Single and paired edits to a minibinder against an Actinomadura barstar domain protein

The target is a barstar (barnase inhibitor) domain-containing protein from Actinomadura.

Target sequence: MGPAAPAPGHGEDDHPGDDVDAHRALTELTEGRLTPGVYQWRTPPVPGAVGDTTWTEPAEEAGLRAFHLDGRRARDGESFLRLCAEVFEMPGEPPGDWDVLADRLADLAWTPAKSGYLVLYESWSELADADQRSLRAVLDVFAGAVKAWRDTSTPMTVLMSSVGVEVAGVPRLA

Starting binder sequence: SEEIERLVEEMIEEFRKQGFTVEKGVDEDGEKVLIVRRNDPDNPLVLIFRPENAYDFYEQFVKRRQ

Co-folded model of the target and the binder:
């Protein structure tokens, strides 16, 4: 029950405060307290907590269609486009460019949601490290997709996380 | 802390070698950060790094580029 056993001098600091923040952010989204948008949040280097997919069950129970983009699988634009084709279950050939990706994310008719779409882009710093221009394109695509769904019955929210790095201009959660 | 400071300086040097501008700054909460930007008006992406995670980022951003 209580906090796990402390490291010397900082018991609660050994347990992932960022896991609690990530869990709280997801809870706020599933309970409708988070305005749809593109957000990021700070995480300490806590392996595994955000990387597992058990978070999708409560999201889908809340009526969200949830997608997990594991950024460790995408270090350039081409691989990111292929990752999206797989994760979003896109029919046909993977998108050939950013404009096609943007159009498909504004459509999603092949995978409808009850109350909204949720995209978790974990480890986006892999793309930032290897292909910053593509990361800029991704941010533009996500902003466009969120905008496309904003005034619908199924708005889209994108959560971005990477250990210890943030991108300027994207609002933080907590 | 001494190891973190060394890794931070190595990160700064590596980013600068690759043509990025790196500045020390503070975030909205007053915590120290590194502000890394590409000097490219067509790509104004700015990254904010937190030195307390320097070991993991040294592995990711420095060792992989070598």
């Amino acid at each position: 029950m209580g906090p796990a056993a402390p490291a010397p001098g900082h018991g609660e600091d050994d347990h992932p405060g960022d896991d609690v923040d990530a869990h709280r952010a997801l809870t706020e989204l599933t309970e409708g307290r988070l305005t749809p948008g593109v957000y990021q949040w700070r995480t300490p280097p806590v392996p595994g907590a955000v990387g597992d997919t058990t978070w999708t069950e409560p999201a889908e129970e809340a009526g969200l269609r949830a997608f997990h983009l594991d950024g460790r699988r995408a270090r350039d634009g081409e691989s990111f486009l292929r990752l999206c084709a797989e994760v979003f279950e896109m029919p046909g050939e993977p998108p050939g460019d950013w404009d096609v990706l943007a159009d498909r994310l504004a459509d999603l008719a092949w995978t409808p949601a009850k109350s909204g779409y949720l995209v978790l882009y974990e480890s986006w710093s892999e793309l930032a490290d290897a292909d910053q221009r593509s990361l800029r394109a991704v941010l533009d695509v996500f902003a466009g997709a969120v905008k496309a769904w904003r005034d619908t019955s199924t708005p889209m929210t994108v959560l971005m996380s990477s250990v210890g790095v943030e991108v300027a201009g994207v609002p933080r959660l907590a | 802390s001494e190891e973190i400071e060394r890794l931070v300086e190595e990160m700064i040097e590596e980013f600068r070698k690759q043509g990025f501008t790196v500045e020390k700054g503070v975030d909205e909460d007053g915590e120290k950060v590194l502000i890394v930007r590409r000097n490219d008006p067509d790509n104004p992406l700015v990254l904010i790094f937190r030195p307390e995670n320097a070991y993991d980022f040294y592995e990711q951003f420095v060792k992989r580029r070598q």

All structures and outcomes here are computed by comparing predicted complexes, and none is measured.

The first mutant is L47V, in the binder's third strand, where Leu47 rests against target Trp124 and Val167. When L47V is modeled, the complex is greatly destabilized, and the starting design remains the running best. The mutant cannot be placed reliably on the target. Valine is shorter and branches closer to the backbone, so it probably fails to reach this hydrophobic patch.

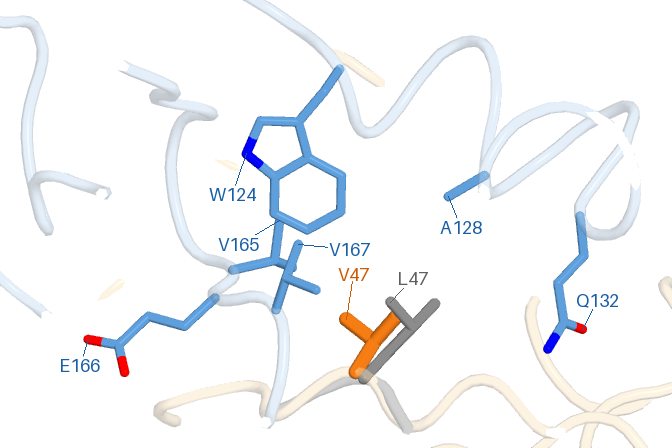
L47V near target Trp124 and Val167, with the old side chain gray, the new one orange and target residues blue. Dashes in these pictures mark polar contacts in a single prediction; only those that persist from model to model count as bonds in the text.

L47G removes the same side chain from target Trp124 and Val167 altogether. This variant is predicted to be a weaker binder than the running best, so leucine stays. Its placement is again uncertain. Lost hydrophobic packing is the likely cause, though that does not explain why valine fares worse than glycine.

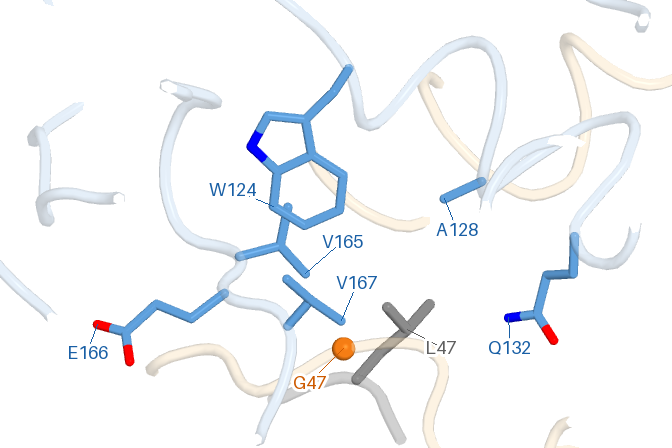
L47G, overlaid on the earlier design's pose, near target Trp124, Ala128 and Val167.

D56Y changes an aspartate in the binder's second helix that only grazes target Val163. The variant shows better predicted binding and becomes the running best. The tyrosine lies against target Pro45, Val46, Pro47 and Val163, although binder Gln60 loses its hydrogen bond to target Ser125. An aromatic ring presumably suits these nonpolar residues better than a carboxylate, which is costly to withdraw from water.

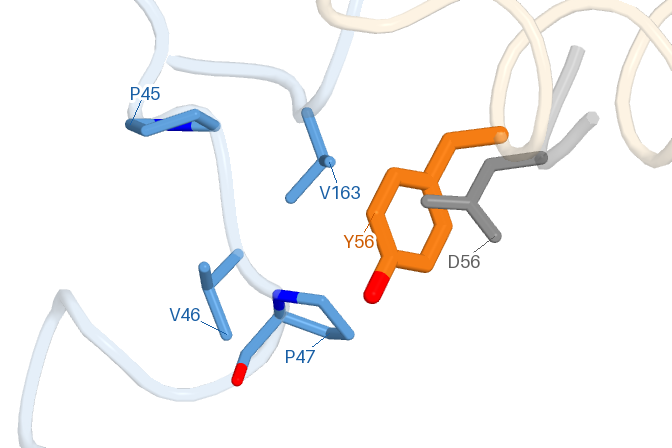
D56Y with target Pro45, Val46, Pro47 and Val163.

I48R alters a third-strand residue that pairs its backbone with target Glu166 and packs against Glu166 and Ala168. With arginine here, computed binding is down, and the edit is dropped. The backbone bond survives, but the packing goes, and binder Arg50 loses its salt bridge to target Glu166. A second bulky guanidinium group may disturb the neighboring charge pairs.

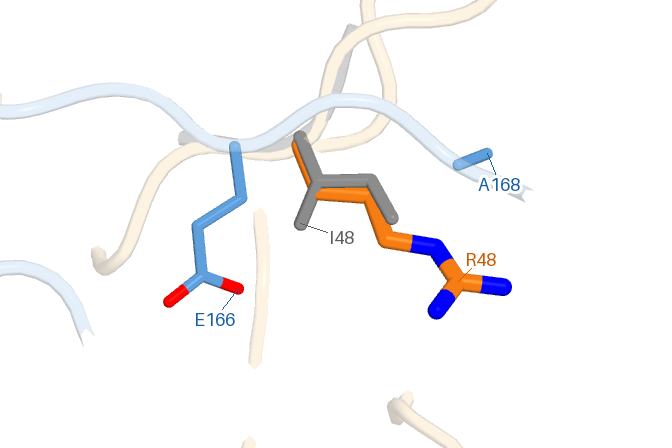
I48R beside target Glu166 and Ala168.

F57N replaces a second-helix phenylalanine that, in the running best, just brushes target Gly164. The target is predicted to associate more readily with this mutant, which is carried forward. Asn57 sits against target Gly164 and hydrogen bonds to its backbone, and binder Gln60 regains target Ser125. Some contact is lost elsewhere, including the salt bridge from binder Asp27 to target Arg172. The small amide likely helps by satisfying a backbone group that a phenyl ring cannot.

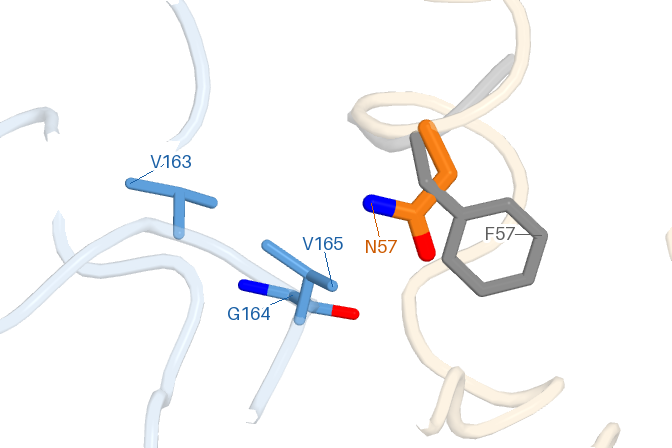
F57N with target Val163, Gly164 and Val165.

D29Q takes the charge off a binder loop residue that forms a salt bridge with target Arg42. I'd call it neutral for predicted binding, and Asp29 stays. The glutamine finds no lasting partner, while binder Asn57 adds a hydrogen bond to the backbone of target Val163. Either the salt bridge is worth little or the new bond offsets it.

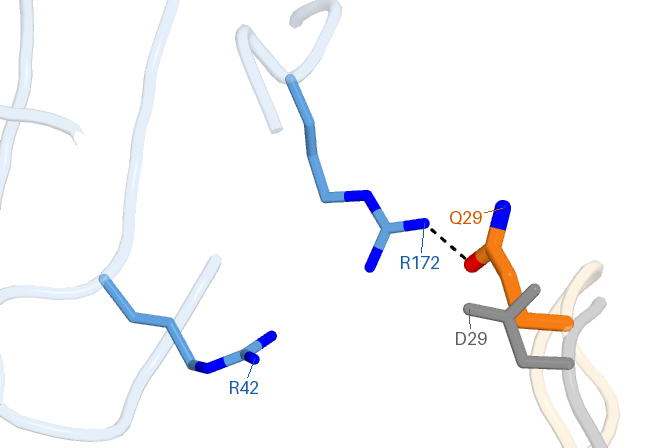
D29Q near target Arg42 and Arg172.

L47F puts a ring in place of the leucine, which now touches target Trp124, Ala128 and Val167. When it is modeled, the complex is about as stable as before, so leucine is kept. Phenylalanine holds those partners and also reaches target Gln132, Leu135 and Val165. Binder Asp27 and Glu31 gain salt bridges, but binder Phe20 and Gln60 lose their contacts with target Gln132 and Ser125. The site appears to accept extra bulk by trading contacts elsewhere.

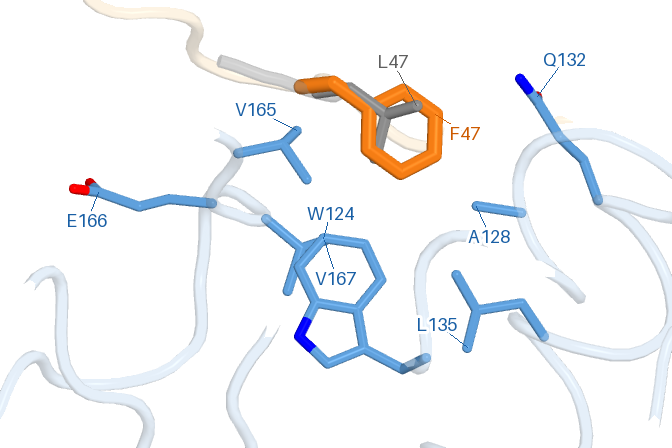
L47F among target Trp124, Ala128, Gln132, Leu135, Val165 and Val167.

I48K replaces the isoleucine that pairs with the backbone of target Glu166 and, at this stage, packs only against Ala168. This variant is predicted to be a stronger binder than the running best and takes its place. Lysine keeps just the backbone bond, but binder Asp27 recovers its salt bridge to target Arg172, and binder Arg50 gains a backbone bond to target Gly164. The benefit may therefore be indirect. Positive charge alone is an unlikely explanation, given how arginine fared in an earlier background.

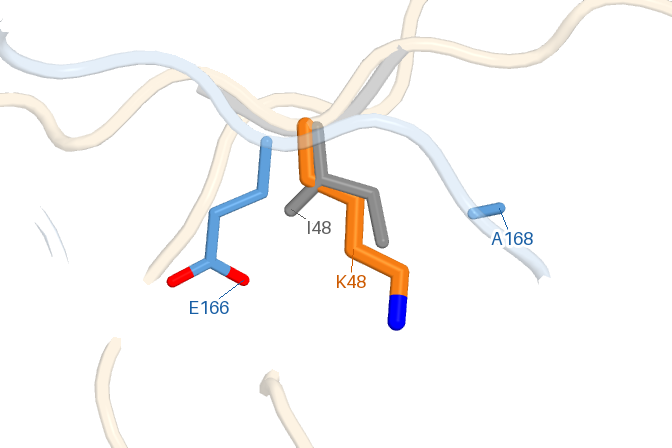
I48K beside target Glu166 and Ala168.

R65F changes an arginine near the end of the binder's second helix that holds target Asp129 by both a salt bridge and a hydrogen bond to its backbone. The variant shows far poorer predicted binding and is set aside. Phenylalanine hardly reaches target Asp129, and binder Gln60 comes away from target Ser125. The arginine probably anchors this end of the helix through polar bonds that a nonpolar ring cannot supply.

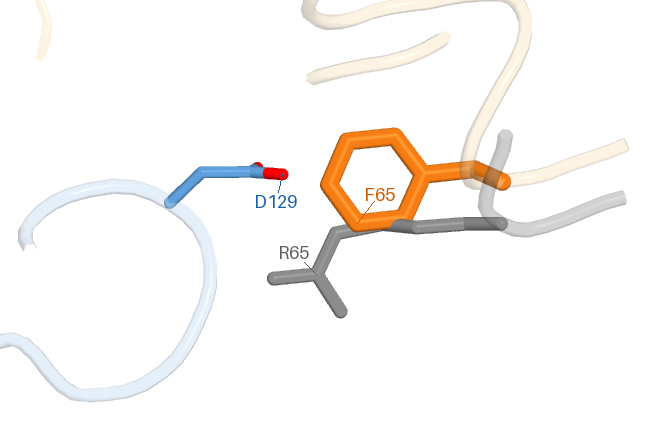
R65F beside target Asp129.

F20I edits a binder loop residue whose ring leans on target Gln132. Computed binding falls relative to the running best, so Phe20 stays. Isoleucine makes no consistent contact with the target, and a new salt bridge from binder Asp27 to target Arg42 does not make up the difference. The reach and flat face of the ring seem to matter.

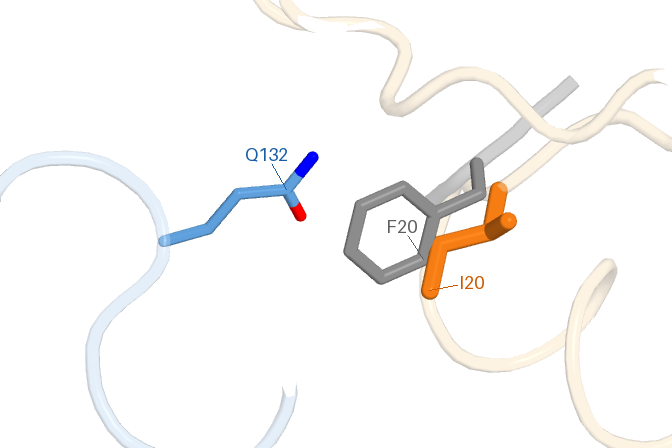
F20I near target Gln132.

R38D reverses the charge of a binder loop residue with no regular partner on the target. This mutant is expected to associate more readily and becomes the running best. Asp38 only skims target Gln132, so direct contact explains little. Elsewhere, binder Asp27 gains a salt bridge to target Arg42, and binder Arg50 no longer sits close to the like charge of target Arg172. A longer-range electrostatic effect is plausible, since the target has several arginines around the site.

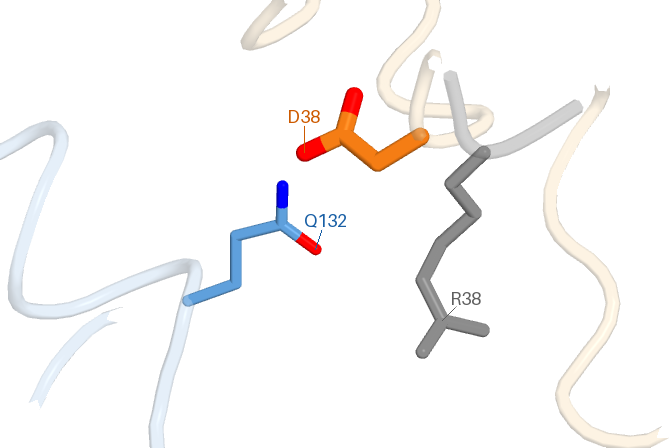
R38D near target Gln132.

The next mutant combines R50Y and Q60L. Binder Arg50, in the loop after the third strand, bonds to the backbone of target Gly164 but lies against the like-charged Arg42, while binder Gln60, in the second helix, hydrogen bonds to target Ser125 and Glu126. I'd call the pair a winner for predicted binding, and both edits are kept. Tyr50 retains the backbone bond, packs against target Arg42, Gly164 and Glu166, and hydrogen bonds to Glu166 and Arg172. Binder Leu60 lies along target Ser125, Glu126 and Asp129, and binder Lys48 gains a salt bridge to target Glu166. Relief of repulsion and broader packing could both contribute, but neither edit can be credited alone.

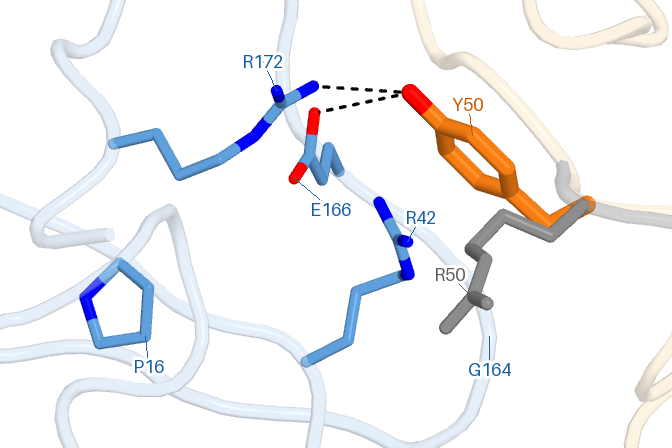
R50Y with target Arg42, Gly164, Glu166 and Arg172.

F49L trims a third-strand residue that rests on target Val165. In the model, the complex is destabilized, and Phe49 is retained. Leucine still touches target Val165, but binder Asn53 and Asn57 lose contacts with target Val163, and binder Pro44 loses its backbone hydrogen bond to target Arg136. The larger ring may help hold the surrounding interface in position.

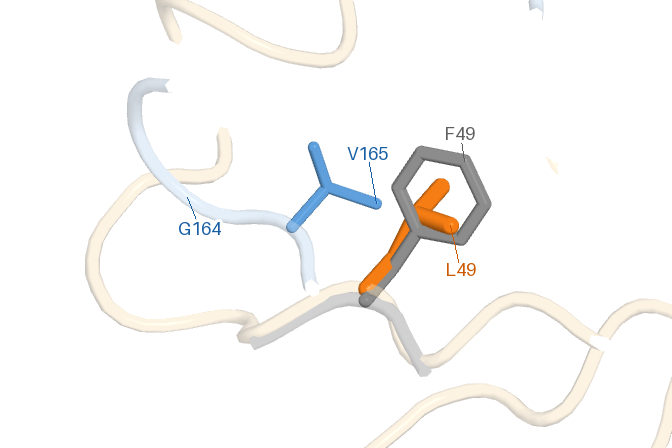
F49L beside target Gly164 and Val165.

K48I restores isoleucine where the lysine now has a backbone bond and a salt bridge to target Glu166, and also sits near the positive Arg172. The variant is predicted to bind much like the running best, so lysine stays. Isoleucine keeps the backbone bond and regains target Ala168, while binder Tyr50 loses its hydrogen bond to target Glu166. Packing and charge effects seem to balance here. Since lysine was favored earlier, the preference probably depends on the neighbors.

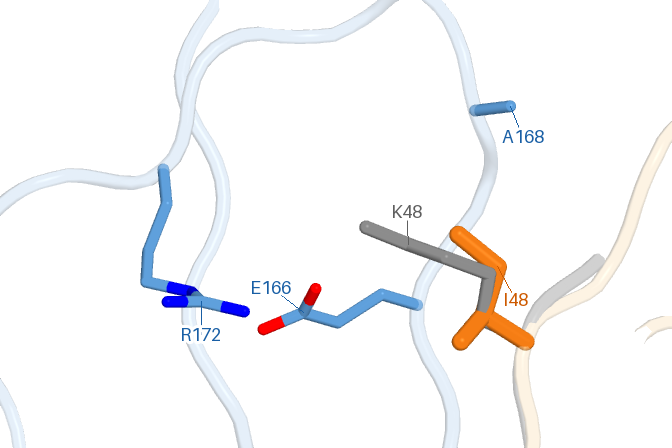
K48I with target Glu166, Ala168 and Arg172.

N53I changes a residue in the loop before the binder's second helix, where it nestles against target Val163 and Gly164. The variant shows much poorer computed binding and is discarded. Isoleucine keeps only target Gly164, and binder Glu31 and Tyr50 both lose contacts with target Arg42, although a few others form elsewhere. A beta-branched side chain may distort a loop shape that asparagine adopts easily, but the contacts alone do not account for so large a drop.

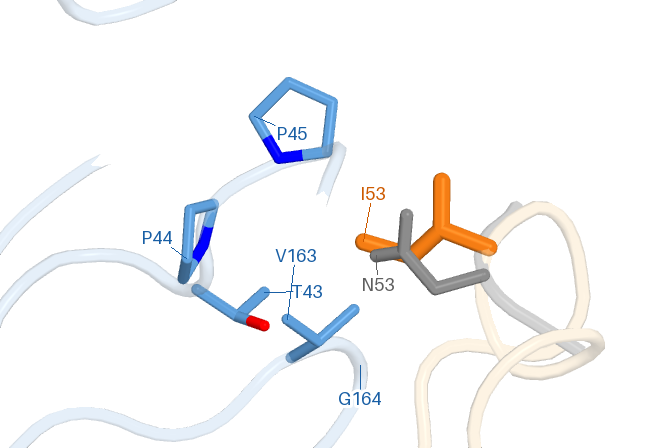
N53I near target Pro44, Pro45, Val163 and Gly164.

D29Q and D38S together remove two negative charges from binder loops, the first paired with target Arg172 and the second in glancing contact with target Gln132. Predicted binding is essentially flat, and neither edit is adopted. Gln29 hydrogen bonds to target Arg172, the serine stays at the margin, and binder Asp40 gains a salt bridge to target Arg133. Neither aspartate looks essential, which hints that R38D helped mainly by removing the arginine.

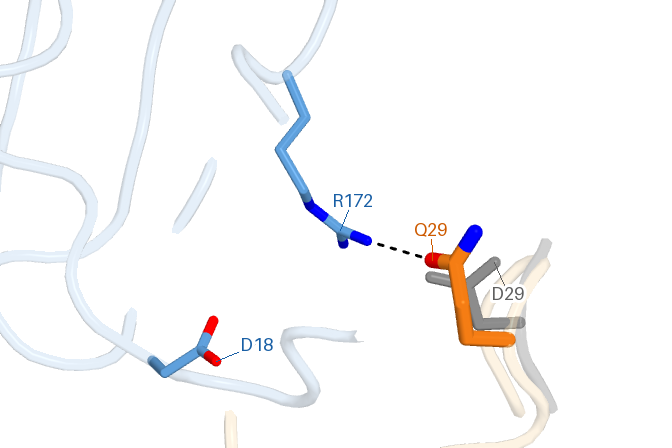
D29Q with target Asp18 and Arg172.

N43G removes a binder loop side chain that lies against target Arg136. The target is predicted to associate about as readily with this mutant as with the running best, so Asn43 stays. The glycine backbone hydrogen bonds to target Arg136 in place of binder Pro44, and binder Asp40 forms salt bridges with target Arg133 and Arg136. This loop apparently has more than one comparable way to meet the target helix.

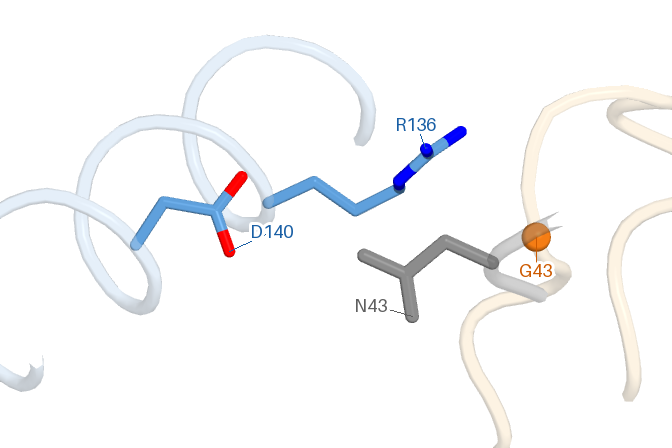
N43G near target Arg136 and Asp140.

The best design overall carries R38D, I48K, R50Y, D56Y, F57N and Q60L. It is predicted to bind far better than the starting design, and its interface is modeled with confidence.

Final binder sequence: SEEIERLVEEMIEEFRKQGFTVEKGVDEDGEKVLIVRDNDPDNPLVLKFYPENAYYNYELFVKRRQ

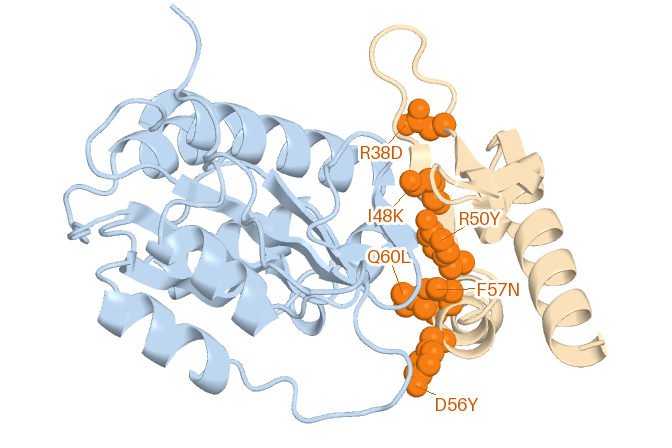
The final complex, with the target pale blue, the binder pale orange and the side chains that differ from the start as orange spheres.

The predictions favor a binder whose third strand and adjoining loop pair with the target's backbone, with binder positions 46, 48 and 50 bonding to target Ala168, Glu166 and Gly164. Binder position 47 needs a sizeable hydrophobic side chain, leucine or phenylalanine, against target Trp124 and Val167. Aromatic rings are favored at binder position 49 over target Val165, at 20 against target Gln132, and at 56 beside target Val163.

Along the target's Val163 and Gly164, the models prefer small polar side chains, with asparagine at binder positions 53 and 57. They also favor binder Arg65 opposite target Asp129, and binder Tyr50 and Leu60 as a pair. Binder positions 29 and 43 tolerate the changes tried, position 38 does better without arginine, and position 48 accepts lysine or isoleucine in the final setting, though arginine was disfavored when tried. The edits the predictions most discourage are shrinking binder Leu47, putting isoleucine in place of Asn53, and exchanging Arg65 for a nonpolar ring.